The target was the 60S ribosome subunit biogenesis protein nip7 from Schizosaccharomyces pombe.

Target sequence: MRPLTHEETKTFFEKLAQYIGKNITHLIDRPDDPHCFRLQKDRVYYVSERAMKMATSVARQNLMSLGICFGKFTKTNKFRLHITALDYIAQYARYKIWVKSNGEMPFLYGNHVLKAHVGRITDDTPQHQGVVIYSMNDTPLGFGVTARSTLELRRLEPTAIVAFHQADVGEYLRDEDTLF

Starting minibinder sequence: MDIRKELRRMRRHFGGKIPAKDLPEEVLKEIVRLFLKSNREAMRYLRKVFLGEASSDERSEYIRKFLKIIREFYKEVKKIVIEALEK

Folding the sequences together gives this model.
Amino acid sequence: MRPLTHEETKTFFEKLAQYIGKNITHLIDRPDDPHCFRLQKDRVYYVSERAMKMATSVARQNLMSLGICFGKFTKTNKFRLHITALDYIAQYARYKIWVKSNGEMPFLYGNHVLKAHVGRITDDTPQHQGVVIYSMNDTPLGFGVTARSTLELRRLEPTAIVAFHQADVGEYLRDEDTLF
Amino acid sequence: MDIRKELRRMRRHFGGKIPAKDLPEEVLKEIVRLFLKSNREAMRYLRKVFLGEASSDERSEYIRKFLKIIREFYKEVKKIVIEALEK
């Protein structure tokens, strides 16, 4: 486990900023509990600096103690966020889509969010914006990227895509190594 | 109980890692027991959603319970690891 290089940090932060913008600083500069990002193989982990310092003297390959996986770099040197980052993305994301009851399971099965599924959307949501997808009961289901802005929604047909699916909580069950 | 197998499952399912080589075996067993209990309860809720055993009103509740169990599991493992590494 090692620090990200400058180029890796840029790629990762650009993807994360698509969802939380400048609130990235709040993930790192936590007052009594500073955290950092570390790379192991192709995966980025969010780890406590305190735990990192305690573990450093014994085993470097185990330095990602207490880390939550935010995602991985692809073979084309892009970054893909994982559902395990949801709690942090949801805490800091400005832009949100709430889906109606009939839109919940389609999204949880990996389908894009359609106009007919939208119950509510934050005002002034840009196109190509990272959004958290909620039920109408304010339960986070996952996250996606808008295909259309808030202003465009009223003109869309019911079957038009409003947001592309990126990750959902059903992914905890769909892990290739699960023994459900 | 195969501690190494269950620690690999924990990483795959919850995305977390621990410094297993720096921890006493008794601490590792405690973490594995917590994982097995938490995973069993969490996945029960999530499976009800995907197996159609949840009403529309229950779906949000079960997902919230699932996420809470995972959050609390990570918080408790962090506490156990830090305390063990301190002395």

All structures and binding outcomes here were computed by a model, and none was measured.

## Round 1: V77->M

Binder V77, in helix 3, had no stable contact with the target. The prediction suggested that V77->M may leave the binder about as potent as the starting design, which remained the template for further substitutions. Methionine found no lasting partner either, which probably explained the tie.

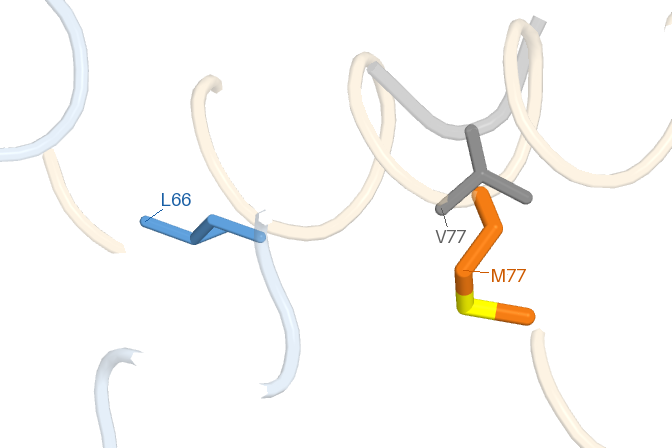
V77->M beside target L66, with the old side chain in gray, the new one in orange and the target in blue. Only one of the repeated predictions is pictured each time, with dashes for its possible hydrogen bonds; only those that persist from model to model count as bonds in the text.

## Round 2: H13->K + F50->L

Binder H13 (helix 1) grazed target Y172 and F180, while F50 (helix 2) lay against target M105, L108, Y109, G170 and L173. Predicted binding stayed put, and the template was kept. K13 formed a salt bridge with target E176. The smaller L50 retained a backbone hydrogen bond to target Y109 but packed against only G170 and L173, so gains and losses may have cancelled.

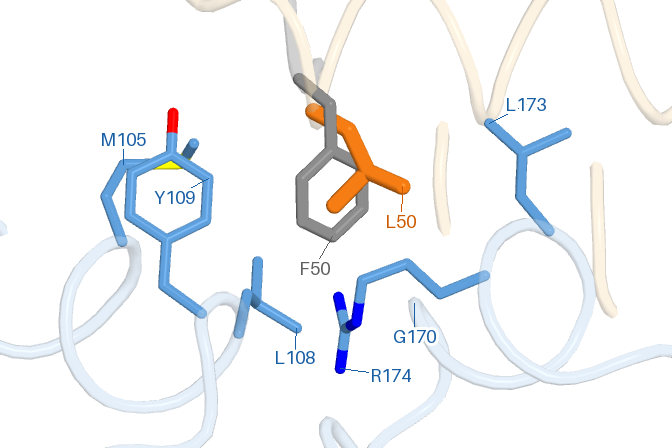
F50->L among target M105, L108, Y109, G170 and L173.

## Round 3: D22->G + F66->N

Binder loop residue D22 brushed target V58 and A59, and F66 (helix 3) rested on target Y172. As far as modelled binding went, the pair was neutral and was not retained. The binder shifted, G22 made a backbone hydrogen bond with target Q61, and N66 hardly reached Y172. The shift made the two effects hard to separate.

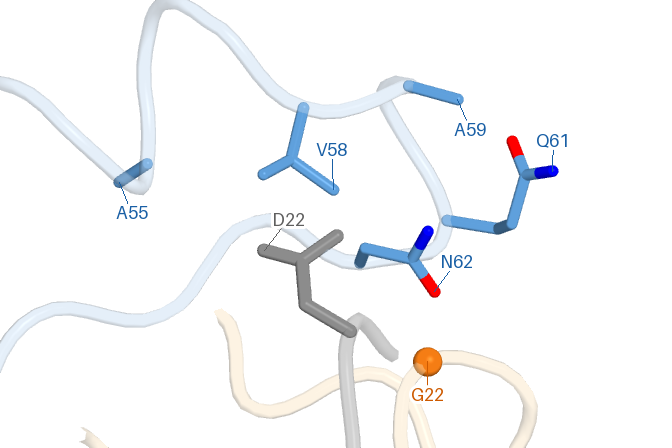
D22->G near target V58, A59, Q61 and N62.

## Round 4: P19->L + D22->G

Binder P19 (strand 1) only skimmed target S65, as D22 did target V58 and A59. By the prediction, the pair was likely an improvement, and it became the template. L19 packed against target M1 and M64 and made a backbone hydrogen bond with S65, while G22 lightly touched target N62. Proline lacks an amide hydrogen, so replacing it plausibly let the strand pair more fully with the target, although neither substitution was tested alone.

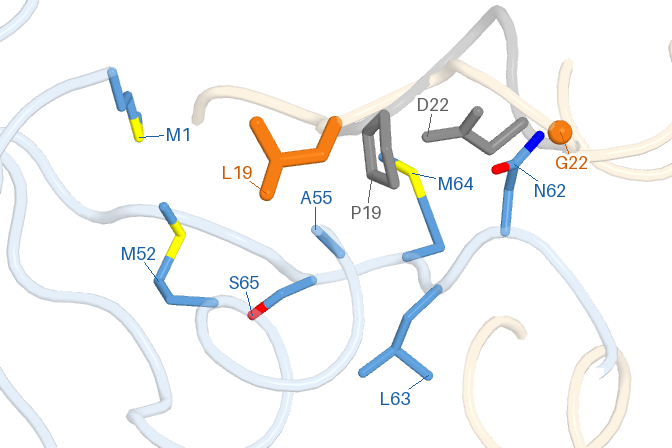
P19->L + D22->G with target M1, N62, M64 and S65.

## Round 5: I18->M + R64->S

Binder I18 (strand 1) lay on target L66, and R64 (helix 3) packed against and hydrogen-bonded to target T139. The model suggested that the pair may leave the binder as potent as the template, which was kept. M18 met target M64 in a shifted pose, and the short S64 scarcely reached T139. Backbone bonds to target G67 and C69 disappeared, perhaps offset by new contacts from helix 1.

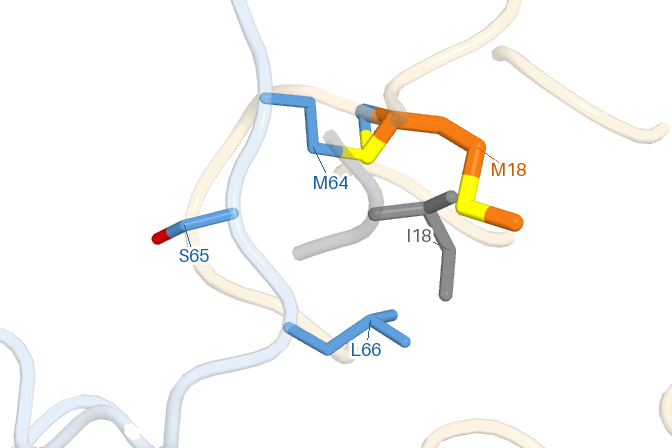
I18->M alongside target M64, S65 and L66.

## Round 6: R11->D + K17->H

Binder R11 (helix 1) grazed target Y45. Binder K17 (strand 1) touched target M1, Q40 and Y45, with hydrogen bonds to Q40 and the G67 backbone. Computed binding held level, so the template stood. H17 reproduced all of the lysine's contacts and D11 only brushed target F180, which probably explained why so little changed.

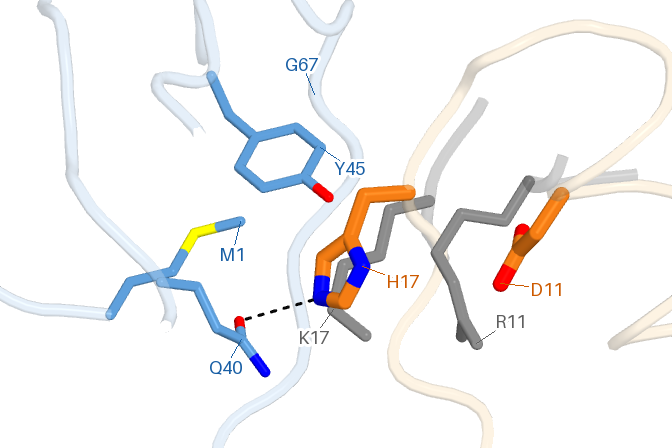
R11->D + K17->H with target M1, Q40, Y45 and G67.

## Round 7: H13->Q + K17->H

In the template, H13 leaned on target E176, and K17 contacted target M1, Q40, Y45 and G67. For predicted binding, this pair was neutral and was set aside. Q13 packed against target F180, but this time H17 held no stable contact, and backbone bonds to target S65 and C69 were lost. New contacts from helix 1 may have compensated.

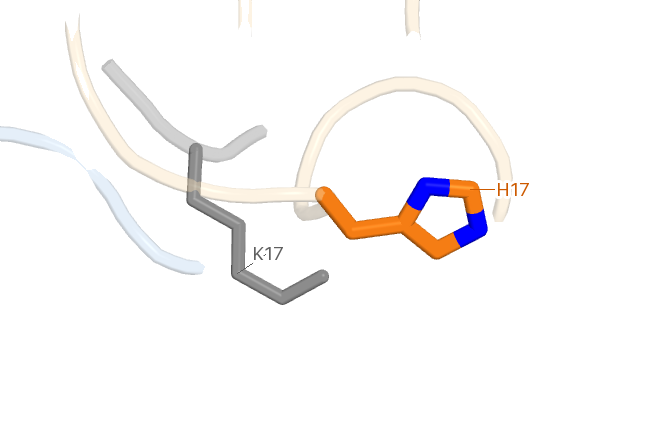
K17->H, with the old binder overlaid on the new pose and no target residue near enough to draw.

## Round 8: G16->V + F50->L

Binder G16 (strand 1) lightly touched target L66, G67 and I68, and F50 covered the target patch around M105, Y109 and L173. The pair was likely a gain in modelled affinity and was carried forward. V16 still made only glancing contact, and L50 kept target Y109, G170 and L173. Since F50->L had been part of a tie in round 2, one reading was that valine, which favors strands, stiffened a flexible segment. Neither substitution was isolated, however.

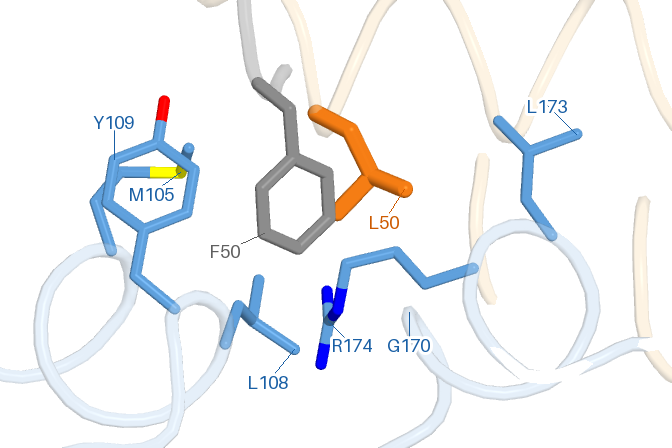
F50->L facing target M105, L108, Y109, G170 and L173.

## Round 9: R11->K + Y74->R

Binder R11 skimmed target Y45 and F180. Binder Y74 (helix 3) hydrogen-bonded to target H35 and lay across L66, G67 and I68. The prediction indicated that the pair may render the binder less potent than the template, and it was dropped. K11 stayed peripheral, while R74 kept only I68 of the tyrosine's partners and bonded to the target T84 backbone. A flexible, charged side chain was probably a poor replacement for a ring on this largely nonpolar surface, though R11->K could have contributed.

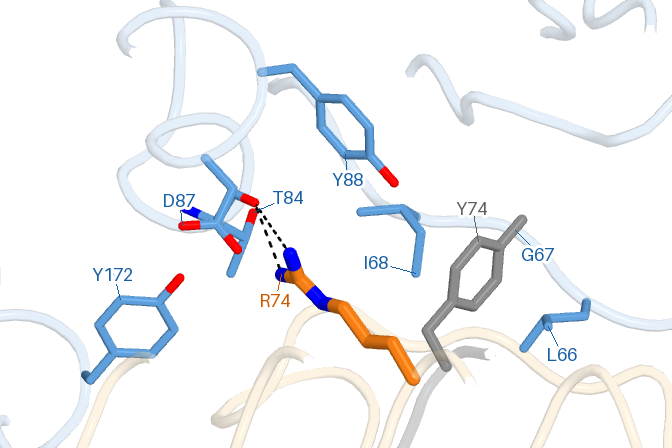
Y74->R with target L66, G67, I68 and T84.

## Round 10: E86->W

Binder E86, at the end of helix 3, formed a salt bridge with target R50 and touched M54. With E86->W, expected binding stayed put, as did the template. Tryptophan kept the M54 contact without the salt bridge, suggesting that this charge pair mattered little.

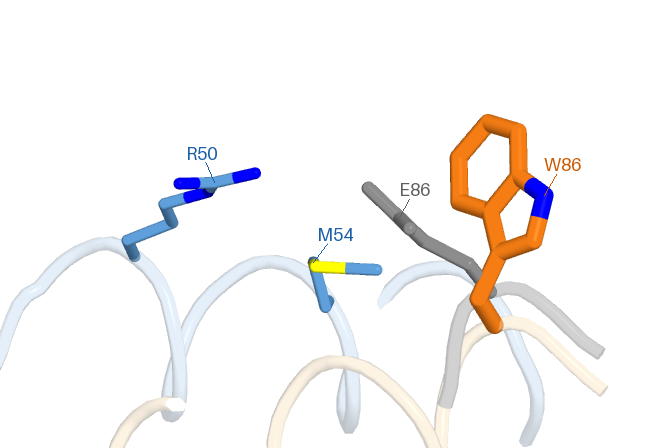
E86->W next to target R50 and M54.

## Round 11: F66->N

Binder F66 still rested on target Y172 and was now substituted alone. As far as predicted binding went, F66->N was slightly beneficial, and it entered the template. N66 hardly touched Y172, but binder H13 gained a hydrogen bond to that residue's backbone, and binder S60 gained one to target T139. Removing the ring may have let nearby residues settle, a small effect that could have been masked in round 3.

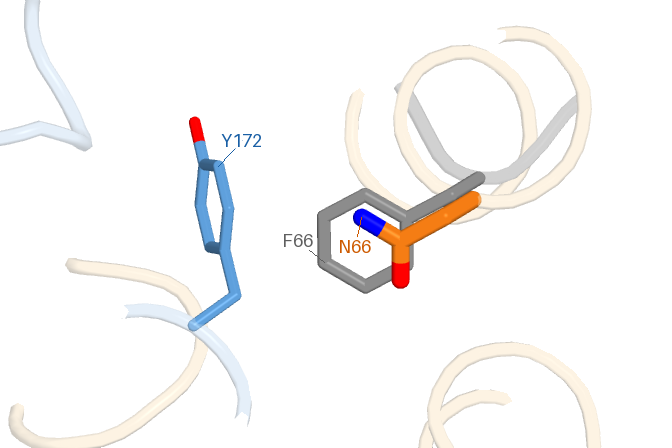
F66->N beside target Y172.

## Round 12: R12->M + H13->F

In helix 1, binder R12 formed a salt bridge with target D175, while H13 touched D175 and bonded to the target Y172 backbone. The pair was likely a setback for computed affinity and was discarded. M12 packed against target F180, and F13 against target L173 and D175, but both polar interactions were gone. This acidic stretch of the target probably preferred polar partners, though the loss could not be assigned to either substitution.

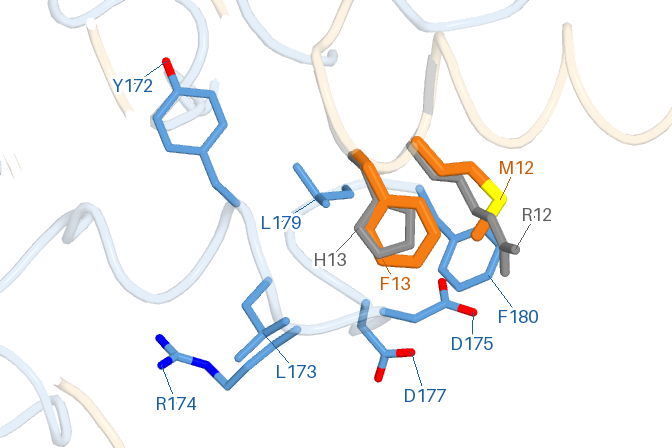
R12->M + H13->F with target Y172, L173, D175 and F180.

## Round 13: K17->E

Binder K17 lay against target M1 and Y45 and paired with the G67 backbone. The model suggested that K17->E may make the binder less potent, so the template was unchanged. E17 kept the same contacts, which therefore did not explain the drop. Because variants with histidine had been tolerated, the negative charge was a likelier cause than the loss of lysine.

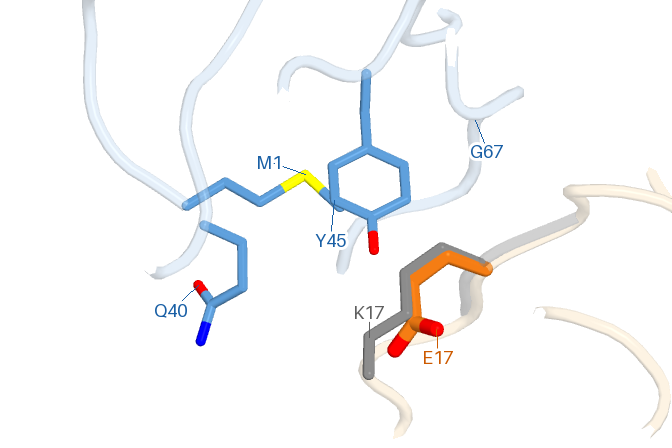
K17->E among target M1, Q40, Y45 and G67.

## Round 14: L19->F

Binder L19 touched target M1 and Q40 and paired with the S65 backbone. Predicted binding held steady with L19->F, and leucine was kept. F19 preserved those contacts and added target M64, so extra nonpolar bulk apparently offered little here.

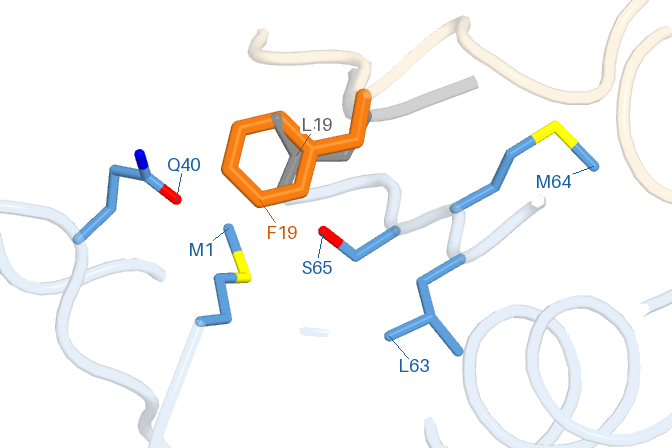
L19->F near target M1, Q40, M64 and S65.

## Round 15: K17->E + G22->D

Binder K17 contacted target M1, Y45 and G67, and G22, here returned to its starting aspartate, grazed target M64. In terms of modelled binding, the pair was detrimental and was not adopted. E17 again kept the lysine's contacts, and D22 made a backbone hydrogen bond to target R60. Given round 13, K17->E could have accounted for the decline, leaving the effect of G22->D unresolved.

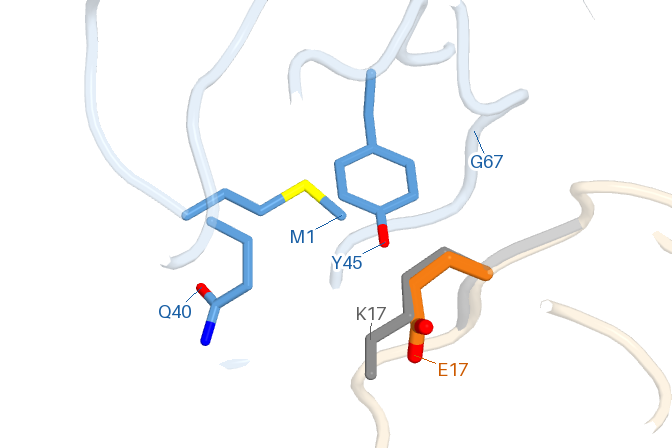
K17->E with target M1, Q40, Y45 and G67.

## Round 16: L19->D

Binder L19, which packed against target M1 and Q40 and bonded to S65, was exchanged for a short acidic residue. L19->D was likely a wash for predicted affinity, and the template stood. D19 lost M1 and Q40 but touched S65 and kept the backbone bond. The similar results for leucine, phenylalanine and aspartate suggested that the backbone mattered more than the side chain here.

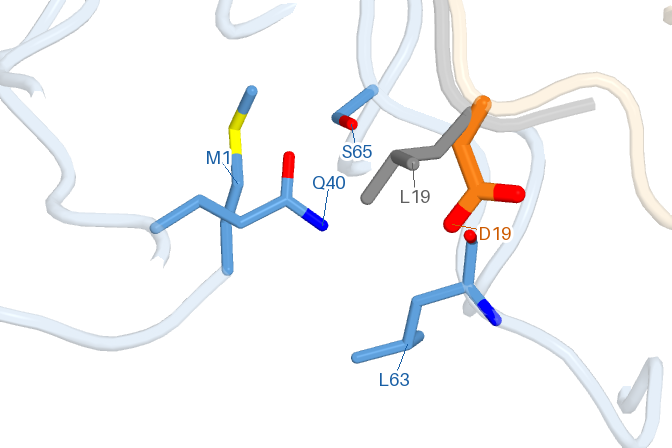
L19->D near target M1, Q40, L63 and S65.

## Round 17: H13->K + K17->F

Binder H13 contacted target Y172 and D175, and K17 met target M1, Y45 and G67. By the prediction, the pair may leave the binder as potent as the template, and it was not kept. K13 bonded to the backbones of target Y172 and L173 and formed a salt bridge with E176. F17 retained the lysine's contacts and added target S65. Binder L19 lost its packing against target M1 and Q40, which perhaps offset these gains.

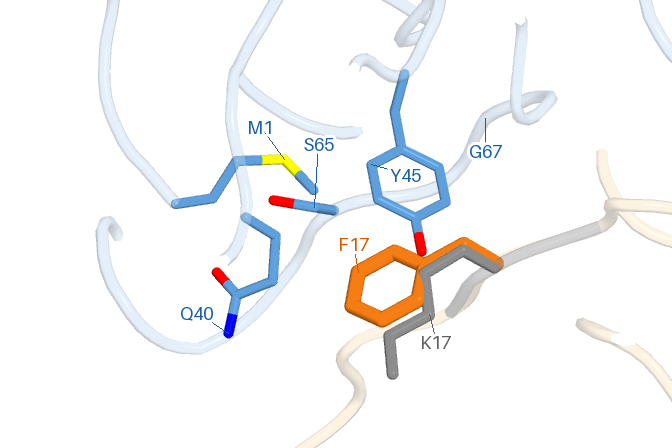
K17->F with target M1, Y45, S65 and G67.

## Final design

The best design was the round 11 template, carrying G16->V + P19->L + D22->G + F50->L + F66->N. It was predicted to bind far better than the starting design, and its interface was modelled with confidence.

Final sequence: MDIRKELRRMRRHFGVKILAKGLPEEVLKEIVRLFLKSNREAMRYLRKVLLGEASSDERSEYIRKNLKIIREFYKEVKKIVIEALEK

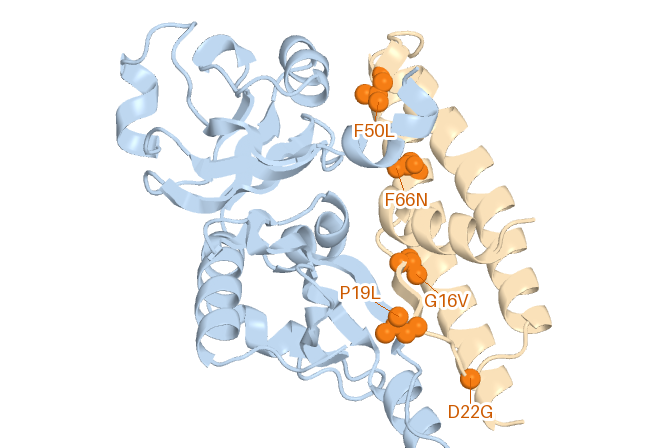
The final complex, with the target in pale blue, the binder in pale orange and the side chains that differ from the start as orange spheres.

## What the target wanted from a binder

The predictions favored backbone pairing from binder positions 15, 17 and 19 to target C69, G67 and S65. Position 19 accepted varied side chains in place of proline. Position 17 accepted lysine, histidine or phenylalanine, the last two tested only alongside other substitutions. Valine at 16 with leucine at 50 was favored as a pair, as was glycine at 22 with leucine at 19.

On the helices, the favored design placed R12 and a polar or basic residue at 13 by the acidic target stretch around D175. Nonpolar M43, L46 and L50 covered target L173, L67 and I70 met target Y172, and asparagine was slightly preferred to phenylalanine at 66. The ring of Y74 lay over target L66 to I68. Binder R59, R71 and K78 formed salt bridges with target E104, D87 and D33, respectively, but were never varied.

The predictions argued most directly against glutamate at 17. On the evidence of paired substitutions, they also disfavored proline at 19, arginine at 74, and nonpolar residues at both 12 and 13.